# Designing an antibody Fv against a phage tail assembly protein

The target is a phage tail assembly protein from Betaproteobacteria.

Target sequence, whose residues carry no prefix: MQEMIKLSTAIKLNDVLVNQLQLREPTVGDQLDVQVLGKSDAEREQLMFARLCDCAPNDLRQLTLRDYKKLQDAYFRLLSDDREP

Starting Fv, numbered sequentially along its heavy (H:) and light (L:) chains: VH: EVQLQESGPSLVKPSQTLSLTCSVTGDSVSRRLWSWIRKFPGNKLEYMGYIHRSGFYYYHPSLKSRISITRDTSKNQHYLQLSSVTTEDTATYYCANGFAYYWGEGTLVTVSA VL: DIVLTQSPATLSVTPGDSVSLSCRASQSVSRLLHWYQQKSHESPRLLIKYATTLMSGIPSRFSGSGSGTDFTLSINSVETEDFGMYFCQQLSFSGITFGGGTKLEIK

Structure prediction before any mutation:
């Protein structure tokens, strides 16, 4: 399951400007890796989002706070089932 | 319509393990995120944790050493285990889907010598 | 842990009054905030998800507003079936927590 995130401000990935990110559903492997690597909840969140967007953690530092909030919201939409009553 | 029903003991002695079952009808345990929440005397709610369809999970930090949330997709059930209980674990326990869309009826568990 | 502070703890009103219940977060939770109602001897019921989205089957007199740290549940013209407990809940990567609740009671 994936969600496309349209960015209000483009960022640069591998020397290419992009205006969207694809955020995939997290796996148990992602959870275990992030728990080992991150020292704080903020760092673990950044590591998780970078893994889910298939980019480097430093790439996400380019996001505006507005666009970063879109990732936070999408993360919980992906965890919950979109088929609600 | 999704329906959830908690079952298990209503009385548990201190130091024992509390084990509860949530039976789900109207949806598949393999497809969603399933939660446990408890309500203490005095109307305080605590989100205990969840198990995701992928096996991904979350446990409340204060419970992390004592809690296990598991599922059995063949029985369409998910489970709560809470070890080393004390009287402070006396609460009404709810299972739910998501974060939380539908709640079970709840089951009161009293921890008493 | 993100602490949610609900105020007032108790709100006494007459049916027909319009009221606002406050939920304040110790740090920003974006719009990841849900509101629940729990009447005596019932399980909690989700009223509003993601700060502002009214759940299907919930009367339109309920509405939610806010983002970040300051959130409000509004009830326009309270009805007798509305009395009970109201809880807010936040979802964050660091954890999932509930507020302490507001009791809405008849004056």
């Amino acid at each position: 399951m994936q969600e496309m995130i349209k960015l209000s401000t483009a960022i640069k990935l591998n020397d290419v400007l992009v205006n969207q990110l694809q955020l995939r559903e997290p796996t148990v492997g992602d959870q275990l890796d992030v728990q080992v690597l991150g020292k704080s909840d903020a760092e673990r969140e950044q590591l998780m989002f970078a893994r889910l967007c298939d980019c480097a953690p430093n790439d996400l530092r380019q996001l505006t706070l507005r666009d970063y909030k879109k990732l936070q919201d999408a993360y919980f939409r992906l965890l919950s089932d979109d088929r609600e009553p | 319509e999704v329906q959830l029903q908690e079952s298990g003991p209503s009385l548990v002695k201190p130091s024992q393990t509390l084990s509860l079952t949530c039976s789900v009808t109207g949806d598949s345990v393999s497809r969603r995120l399933w939660s446990w929440i408890r309500k203490f005397p005095g109307n305080k709610l605590e989100y205990m944790g969840y198990i995701h369809r992928s096996g991904f999970y979350y446990y409340h930090p204060s419970l992390k050493s004592r809690i296990s949330i598991t599922r059995d997709t063949s029985k369409n059930q998910h489970y709560l285990q809470l070890s080393s209980v004390t009287t402070e674990d006396t609460a009404t326990y709810y299972c739910a889907n998501g974060f939380a869309y539908y709640w079970g009826e709840g089951t009161l568990v009293t921890v008493s010598a | 842990d993100i602490v949610l502070t609900q105020s007032p703890a108790t709100l006494s009103v007459t049916p027909g009054d319009s009221v606002s219940l406050s939920c304040r977060a110790s740090q920003s939770v974006s719009r990841l905030l849900h509101w629940y109602q729990q009447k005596s001897h019932e399980s909690p019921r989700l009223l509003i998800k993601y700060a502002t989205t009214l759940m299907s089957g919930i009367p339109s007199r309920f509405s939610g507003s806010g983002s970040g740290t300051d959130f409000t549940l509004s009830i326009n013209s309270v009805e007798t079936e509305d009395f009970g407990m109201y809880f807010c809940q936040q979802l964050s990567f660091s954890g999932i927590t509930f507020g302490g609740g507001t009791k809405l009671e008849i004056k």

Every structure and effect described here is a prediction, and none rests on a binding measurement.

## 1. H:F56E

H:F56 in CDR-H2 rests against P26, Q31, M48 and L79 of the target. What happens when glutamate replaces it?

The candidate is expected to be a weaker binder, so the starting design remains the template for further substitutions. H:E56 loses M48 but hydrogen-bonds to Y75, while H:S54 gains a bond to the P26 backbone. These bonds probably cannot repay the cost of putting a charge among largely nonpolar neighbours.

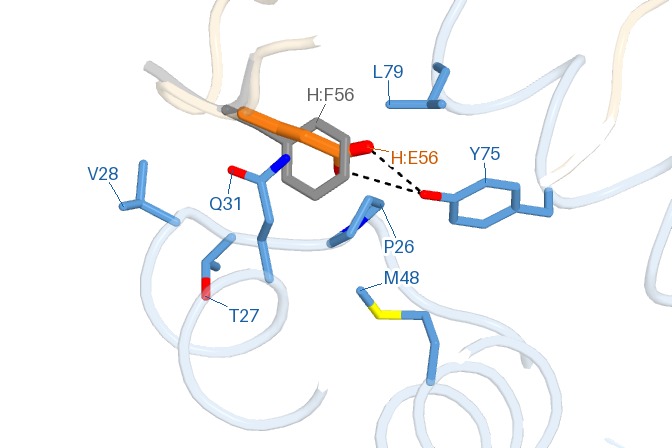
H:F56E is shown near P26, Q31, M48, Y75 and L79, with the old side chain gray, the new one orange and target residues blue. The close-ups each come from a single predicted structure, whose polar contacts are dashed; the text counts only contacts that most of the models share.

## 2. H:F56V

How does valine, small and nonpolar, fare in place of the same ring beside P26, Q31, M48 and L79?

A stronger binder is expected, and H:F56V enters the template. Valine touches only P26 and T27. A compact, branched side chain may fit this target loop more comfortably than a ring, even though it reaches less of the surface.

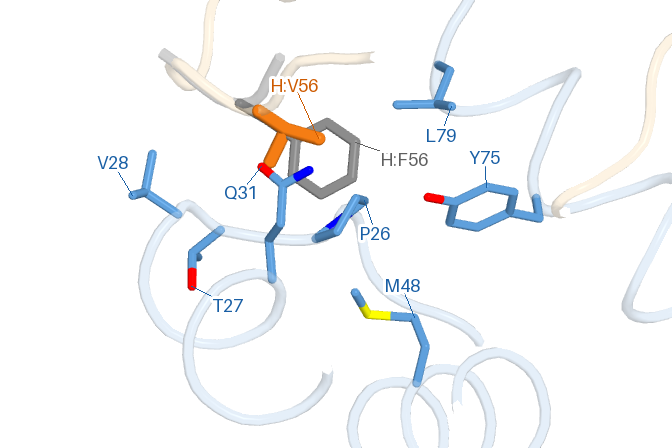
H:F56V is shown with P26, T27, Q31, M48 and L79.

## 3. H:Y50G

H:Y50 in CDR-H2 only grazes Y75 and L79. What follows from removing its side chain?

The result is expected to be a much weaker binder, and the tyrosine stays. No reliable bound arrangement emerges for this candidate. Such light contacts do not explain the loss, though the ring may support neighbouring binder residues, and glycine may loosen the backbone.

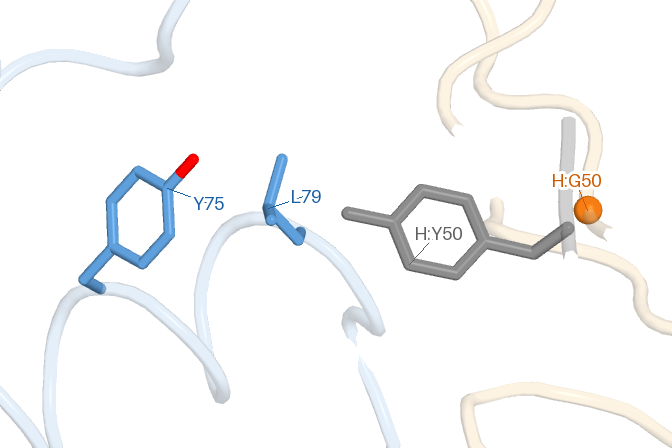
H:Y50G appears beside Y75 and L79.

## 4. H:Y57H and H:F99Y

H:Y57 in CDR-H2 lies against Q31 and hydrogen-bonds to it through its own backbone. H:F99 in CDR-H3 contacts F76, L79 and S80. What do histidine and tyrosine, respectively, do here?

Together they are expected to make a weaker binder, and neither is kept. H:H57 retains the backbone bond without the packing. H:Y99 bonds to the F76 backbone but leaves L79. Elsewhere, H:R32 and H:R53 gain contacts with D81, and L:Y50 stops packing against D82. Lost packing is a plausible cause, but the blame cannot be assigned to either substitution.

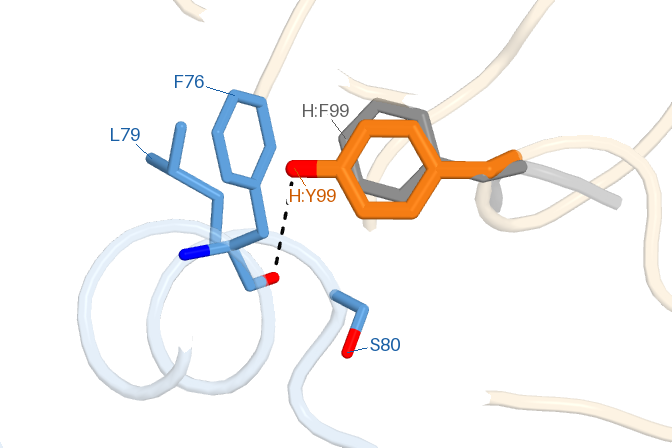
H:F99Y is drawn with F76, L79 and S80.

## 5. H:S54K

H:S54 in CDR-H2 sits just within reach of P26 and V28. How does a long, positively charged lysine compare?

The prediction is for a weaker binder, so the template keeps serine. H:K54 lies against E25 without forming a salt bridge, and L:Y50 loses a hydrogen bond to S80. Lysine may give up mobility and hydration here for little electrostatic return.

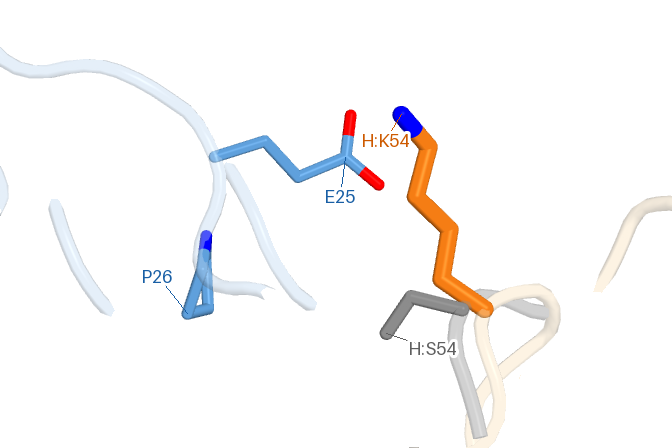
H:S54K appears next to E25 and P26.

## 6. L:L91A

L:L91 in CDR-L3 presses against F76, on a target helix. What is the effect of shortening it to alanine?

A far weaker binder is expected, and the substitution is dropped. Alanine still touches F76, while the bond from L:Y50 to S80 disappears. A methyl group presumably fills the space beside the ring less well than leucine does.

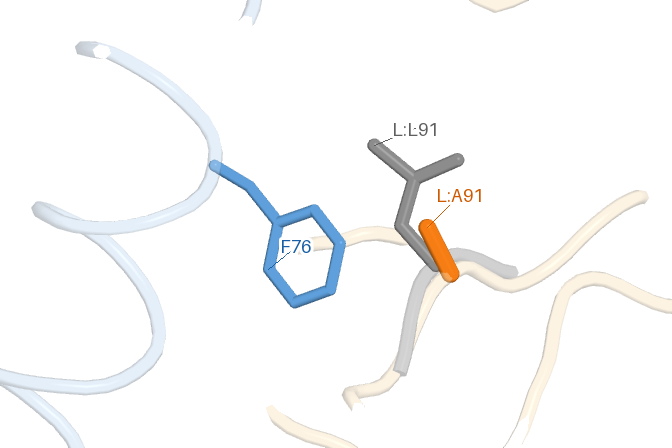
L:L91A is shown with F76.

## 7. H:Y57S

H:Y57 meets Q31 through both packing and a backbone hydrogen bond. What if it becomes serine?

This candidate is expected to be a much weaker binder, leaving the template unchanged. Its position on the target is too uncertain to assign contacts. Since serine offers the same backbone groups, the loss suggests that the tyrosine side chain matters, perhaps by covering Q31 or steadying the loop.

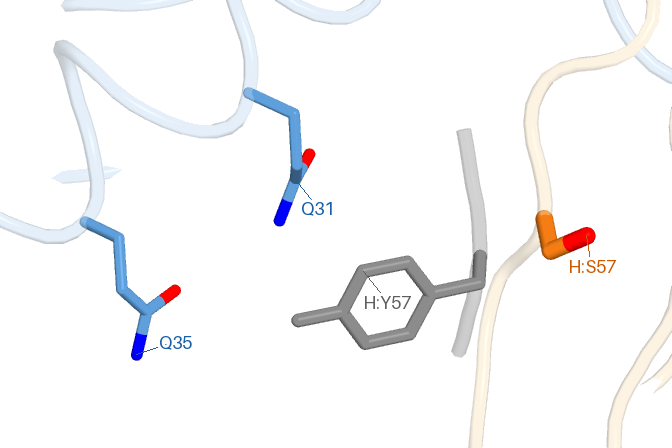
H:Y57S is drawn near Q31 and Q35.

## 8. H:V56I

The template's H:V56 contacts P26 and T27. What does the extra carbon of isoleucine do?

Predicted binding is about the same, and valine stays. Isoleucine keeps those contacts and extends to V28, Q31 and L79. Both residues are nonpolar and branch close to the backbone, which seems to matter more here than how far they reach.

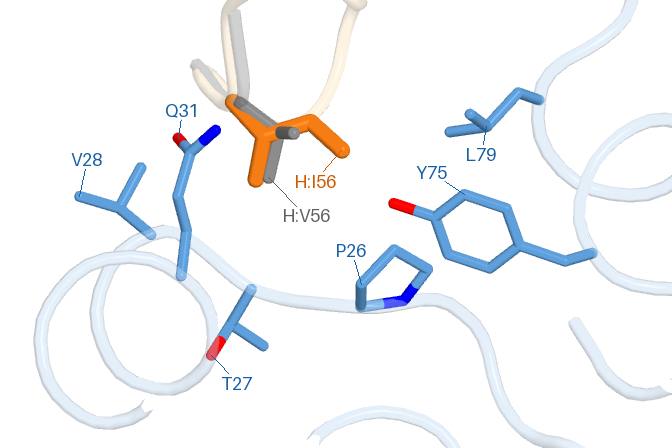
H:V56I appears among P26, T27, V28, Q31 and L79.

## 9. H:R31K and H:R32K

In CDR-H1, H:R31 has no lasting contact with the target, while H:R32 forms a salt bridge with D81. What happens if both become lysine?

The pair is expected to give a stronger binder, and both substitutions join the template. Each lysine only brushes D81. H:S54 gains a hydrogen bond to the P26 backbone, and H:H52 loses one to the L79 backbone. These contacts do not readily explain the gain, and neither lysine can be credited separately.

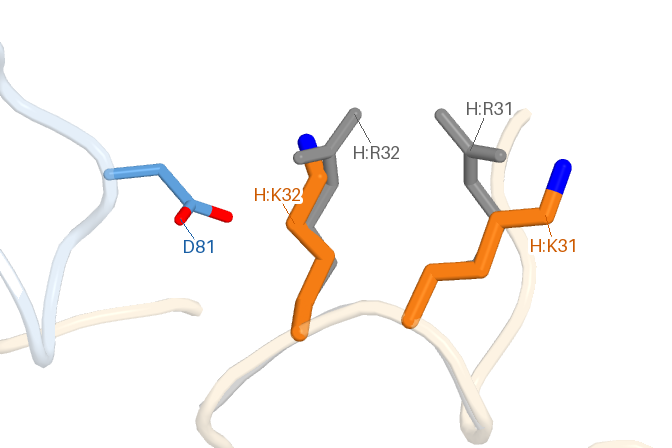
H:R31K and H:R32K are shown with D81.

## 10. H:L33N

H:L33 in CDR-H1 makes a nonpolar contact with L79. How does asparagine, similar in size but polar, perform?

It is expected to yield a far weaker binder, so leucine is retained. H:N33 hydrogen-bonds to the L79 backbone, touches D81 and bonds to it through its own backbone. H:K32 settles against D81 and H:H52 bonds to the L78 backbone, while L:Y50 loses its packing with D82. The new bonds probably just replace bonds to water, which would be poor compensation for losing a hydrophobic contact.

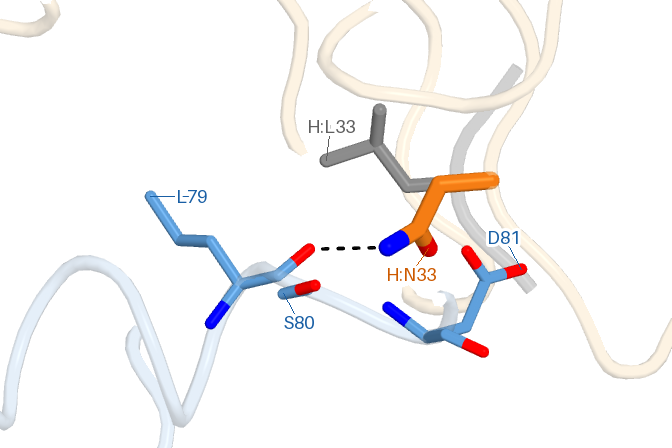
H:L33N is drawn beside L79, S80 and D81.

## 11. H:Y57S and L:S94R

H:Y57 packs and bonds with Q31, and L:S94 in CDR-L3 touches D41. What comes of pairing serine at the first position with arginine at the second?

The expectation is a much weaker binder, and neither substitution is adopted. The complex cannot be modelled with confidence, so a salt bridge to D41 cannot be assumed. H:Y57S was very damaging alone and could account for the result, which leaves the arginine's own effect unknown.

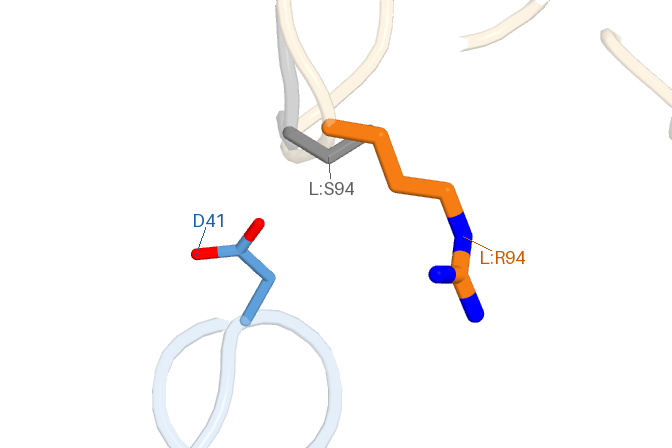
L:S94R appears with D41.

## 12. L:S30N

L:S30 in CDR-L1 hydrogen-bonds to D73. What changes with asparagine?

This candidate is expected to be a stronger binder and becomes the template. L:N30 keeps a bond to D73, adds one to Q72 and rests against K69 and D73. Its longer side chain ends in an amide with separate donor and acceptor groups, which likely suits this polar stretch of helix.

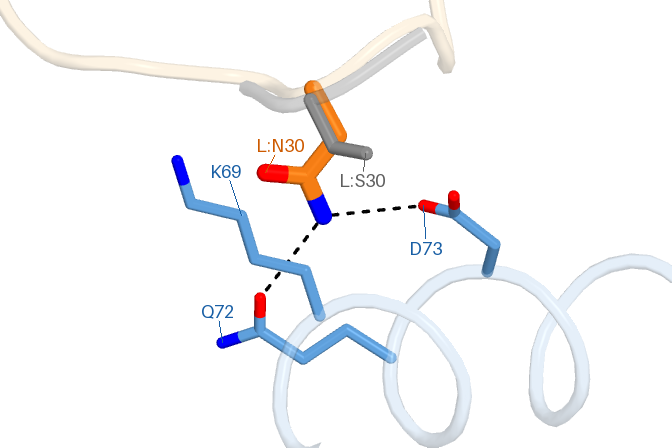
L:S30N is shown alongside K69, Q72 and D73.

## 13. H:Y57R and L:L32M

H:Y57 still lies against Q31, and L:L32 in CDR-L1 contacts D73 and F76. How do arginine and methionine, respectively, serve in their places?

A weaker binder is expected, so the template stands. H:R57 holds only the backbone bond to Q31, and L:M32 touches D73 but no longer F76. Each flexible replacement gives up some packing, and either or both could be responsible.

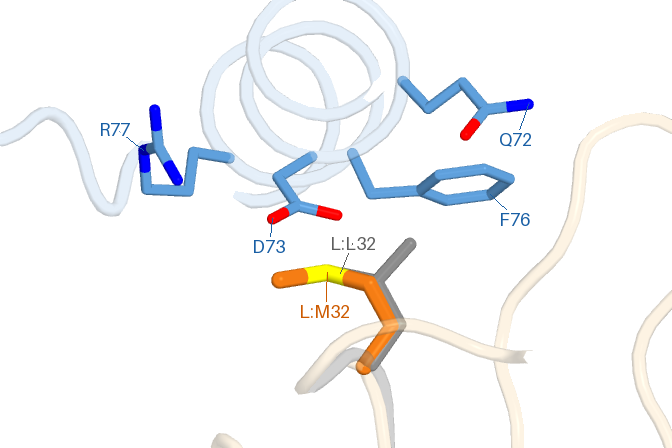
L:L32M is drawn with Q72, D73, F76 and R77.

## 14. L:F93Q

L:F93 in CDR-L3 sits among R44, E45, M48 and Y75. How does glutamine fare in this mix of charged and nonpolar neighbours?

The candidate is expected to be a far weaker binder and is set aside. L:Q93 contacts E45, Y75 and F76 but loses R44 and M48. Despite the nearby charges, this site probably favors a broad hydrophobic ring that can cover methionine and the carbon stems of the charged side chains.

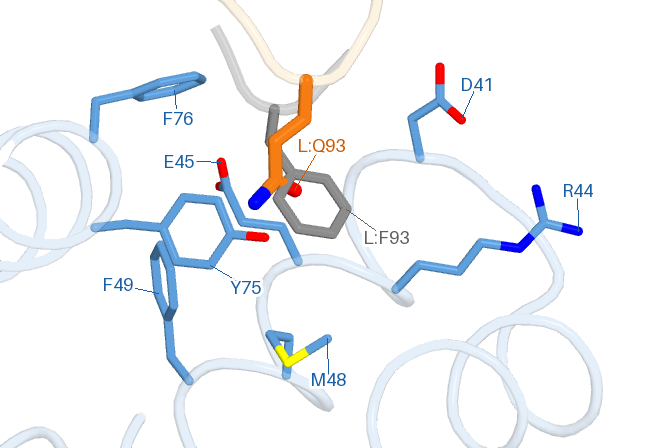
L:F93Q appears among R44, E45, M48, Y75 and F76.

## 15. L:L91Y

L:L91 lies against the ring of F76. What results from giving it a ring of its own, as tyrosine?

A much weaker binder is predicted, and leucine remains. Tyrosine still contacts F76, and L:Y50 gains a hydrogen bond to S80, so the contacts alone do not explain the drop. With alanine also faring poorly, the site appears to need something close to leucine's size and shape.

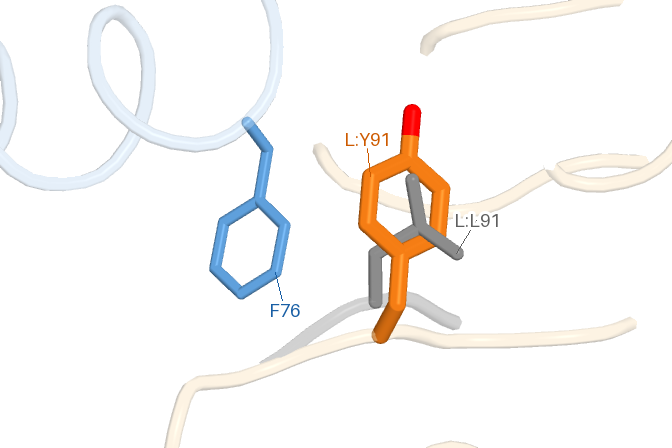
L:L91Y is shown beside F76.

## 16. H:Y101N

H:Y101 in CDR-H3 touches D82 and hydrogen-bonds to it. What does a change to asparagine do?

The candidate is expected to bind about as well as the template, which keeps its tyrosine. H:N101 makes no persistent target contact, while L:Y50 gains a bond to S80. Either that bond compensates, or this contact with the target's terminal loop contributes little.

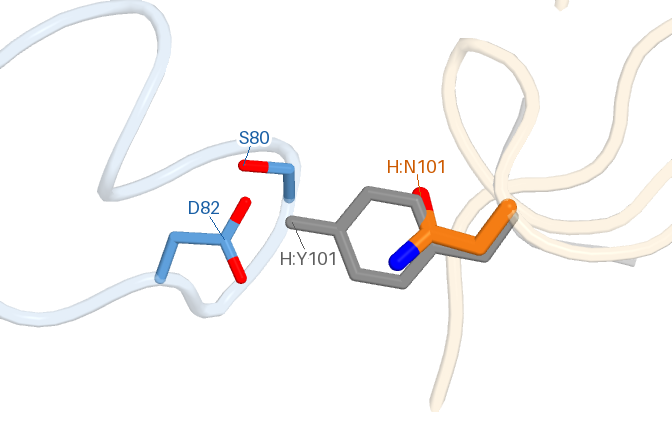
H:Y101N is drawn with S80 and D82.

## The resulting design and what the target favors

The best design carries H:R31K, H:R32K, H:F56V and L:S30N. It is expected to be a far stronger binder than the starting Fv, and its interface is modelled with confidence.

Final sequence: VH: EVQLQESGPSLVKPSQTLSLTCSVTGDSVSKKLWSWIRKFPGNKLEYMGYIHRSGVYYYHPSLKSRISITRDTSKNQHYLQLSSVTTEDTATYYCANGFAYYWGEGTLVTVSA VL: DIVLTQSPATLSVTPGDSVSLSCRASQSVNRLLHWYQQKSHESPRLLIKYATTLMSGIPSRFSGSGSGTDFTLSINSVETEDFGMYFCQQLSFSGITFGGGTKLEIK

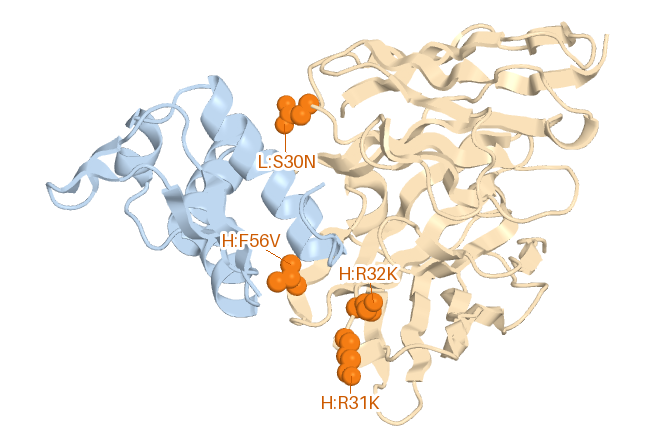
The final complex shows the target in pale blue, the binder in pale orange and the side chains that differ from the start as orange spheres.

The predictions favor well-fitted hydrophobic cover for the target's F76 and L79. The clearest preferences are for leucine at H:L33 and L:L91, with H:F99 and L:L32, changed only in pairs, completing the patch. They also favor aromatic rings at L:F93, against M48 and Y75, at H:Y57, beside Q31, and at H:Y50, despite its slight contact.

Around this core, they favor valine or isoleucine at H:56 against P26 and T27, serine over lysine at H:54, and asparagine at L:30 to reach Q72 and D73. Lysines at H:31 and H:32 are preferred as a pair. The acidic E25, D81 and D82 find salt-bridge partners in H:R53 and L:K49, although those binder positions are untested, and H:Y101 appears replaceable.

The changes to avoid, on these predictions, are stripping away the aromatic side chains, shrinking or enlarging L:L91, and trading nonpolar packing for polar groups, even when new hydrogen bonds appear.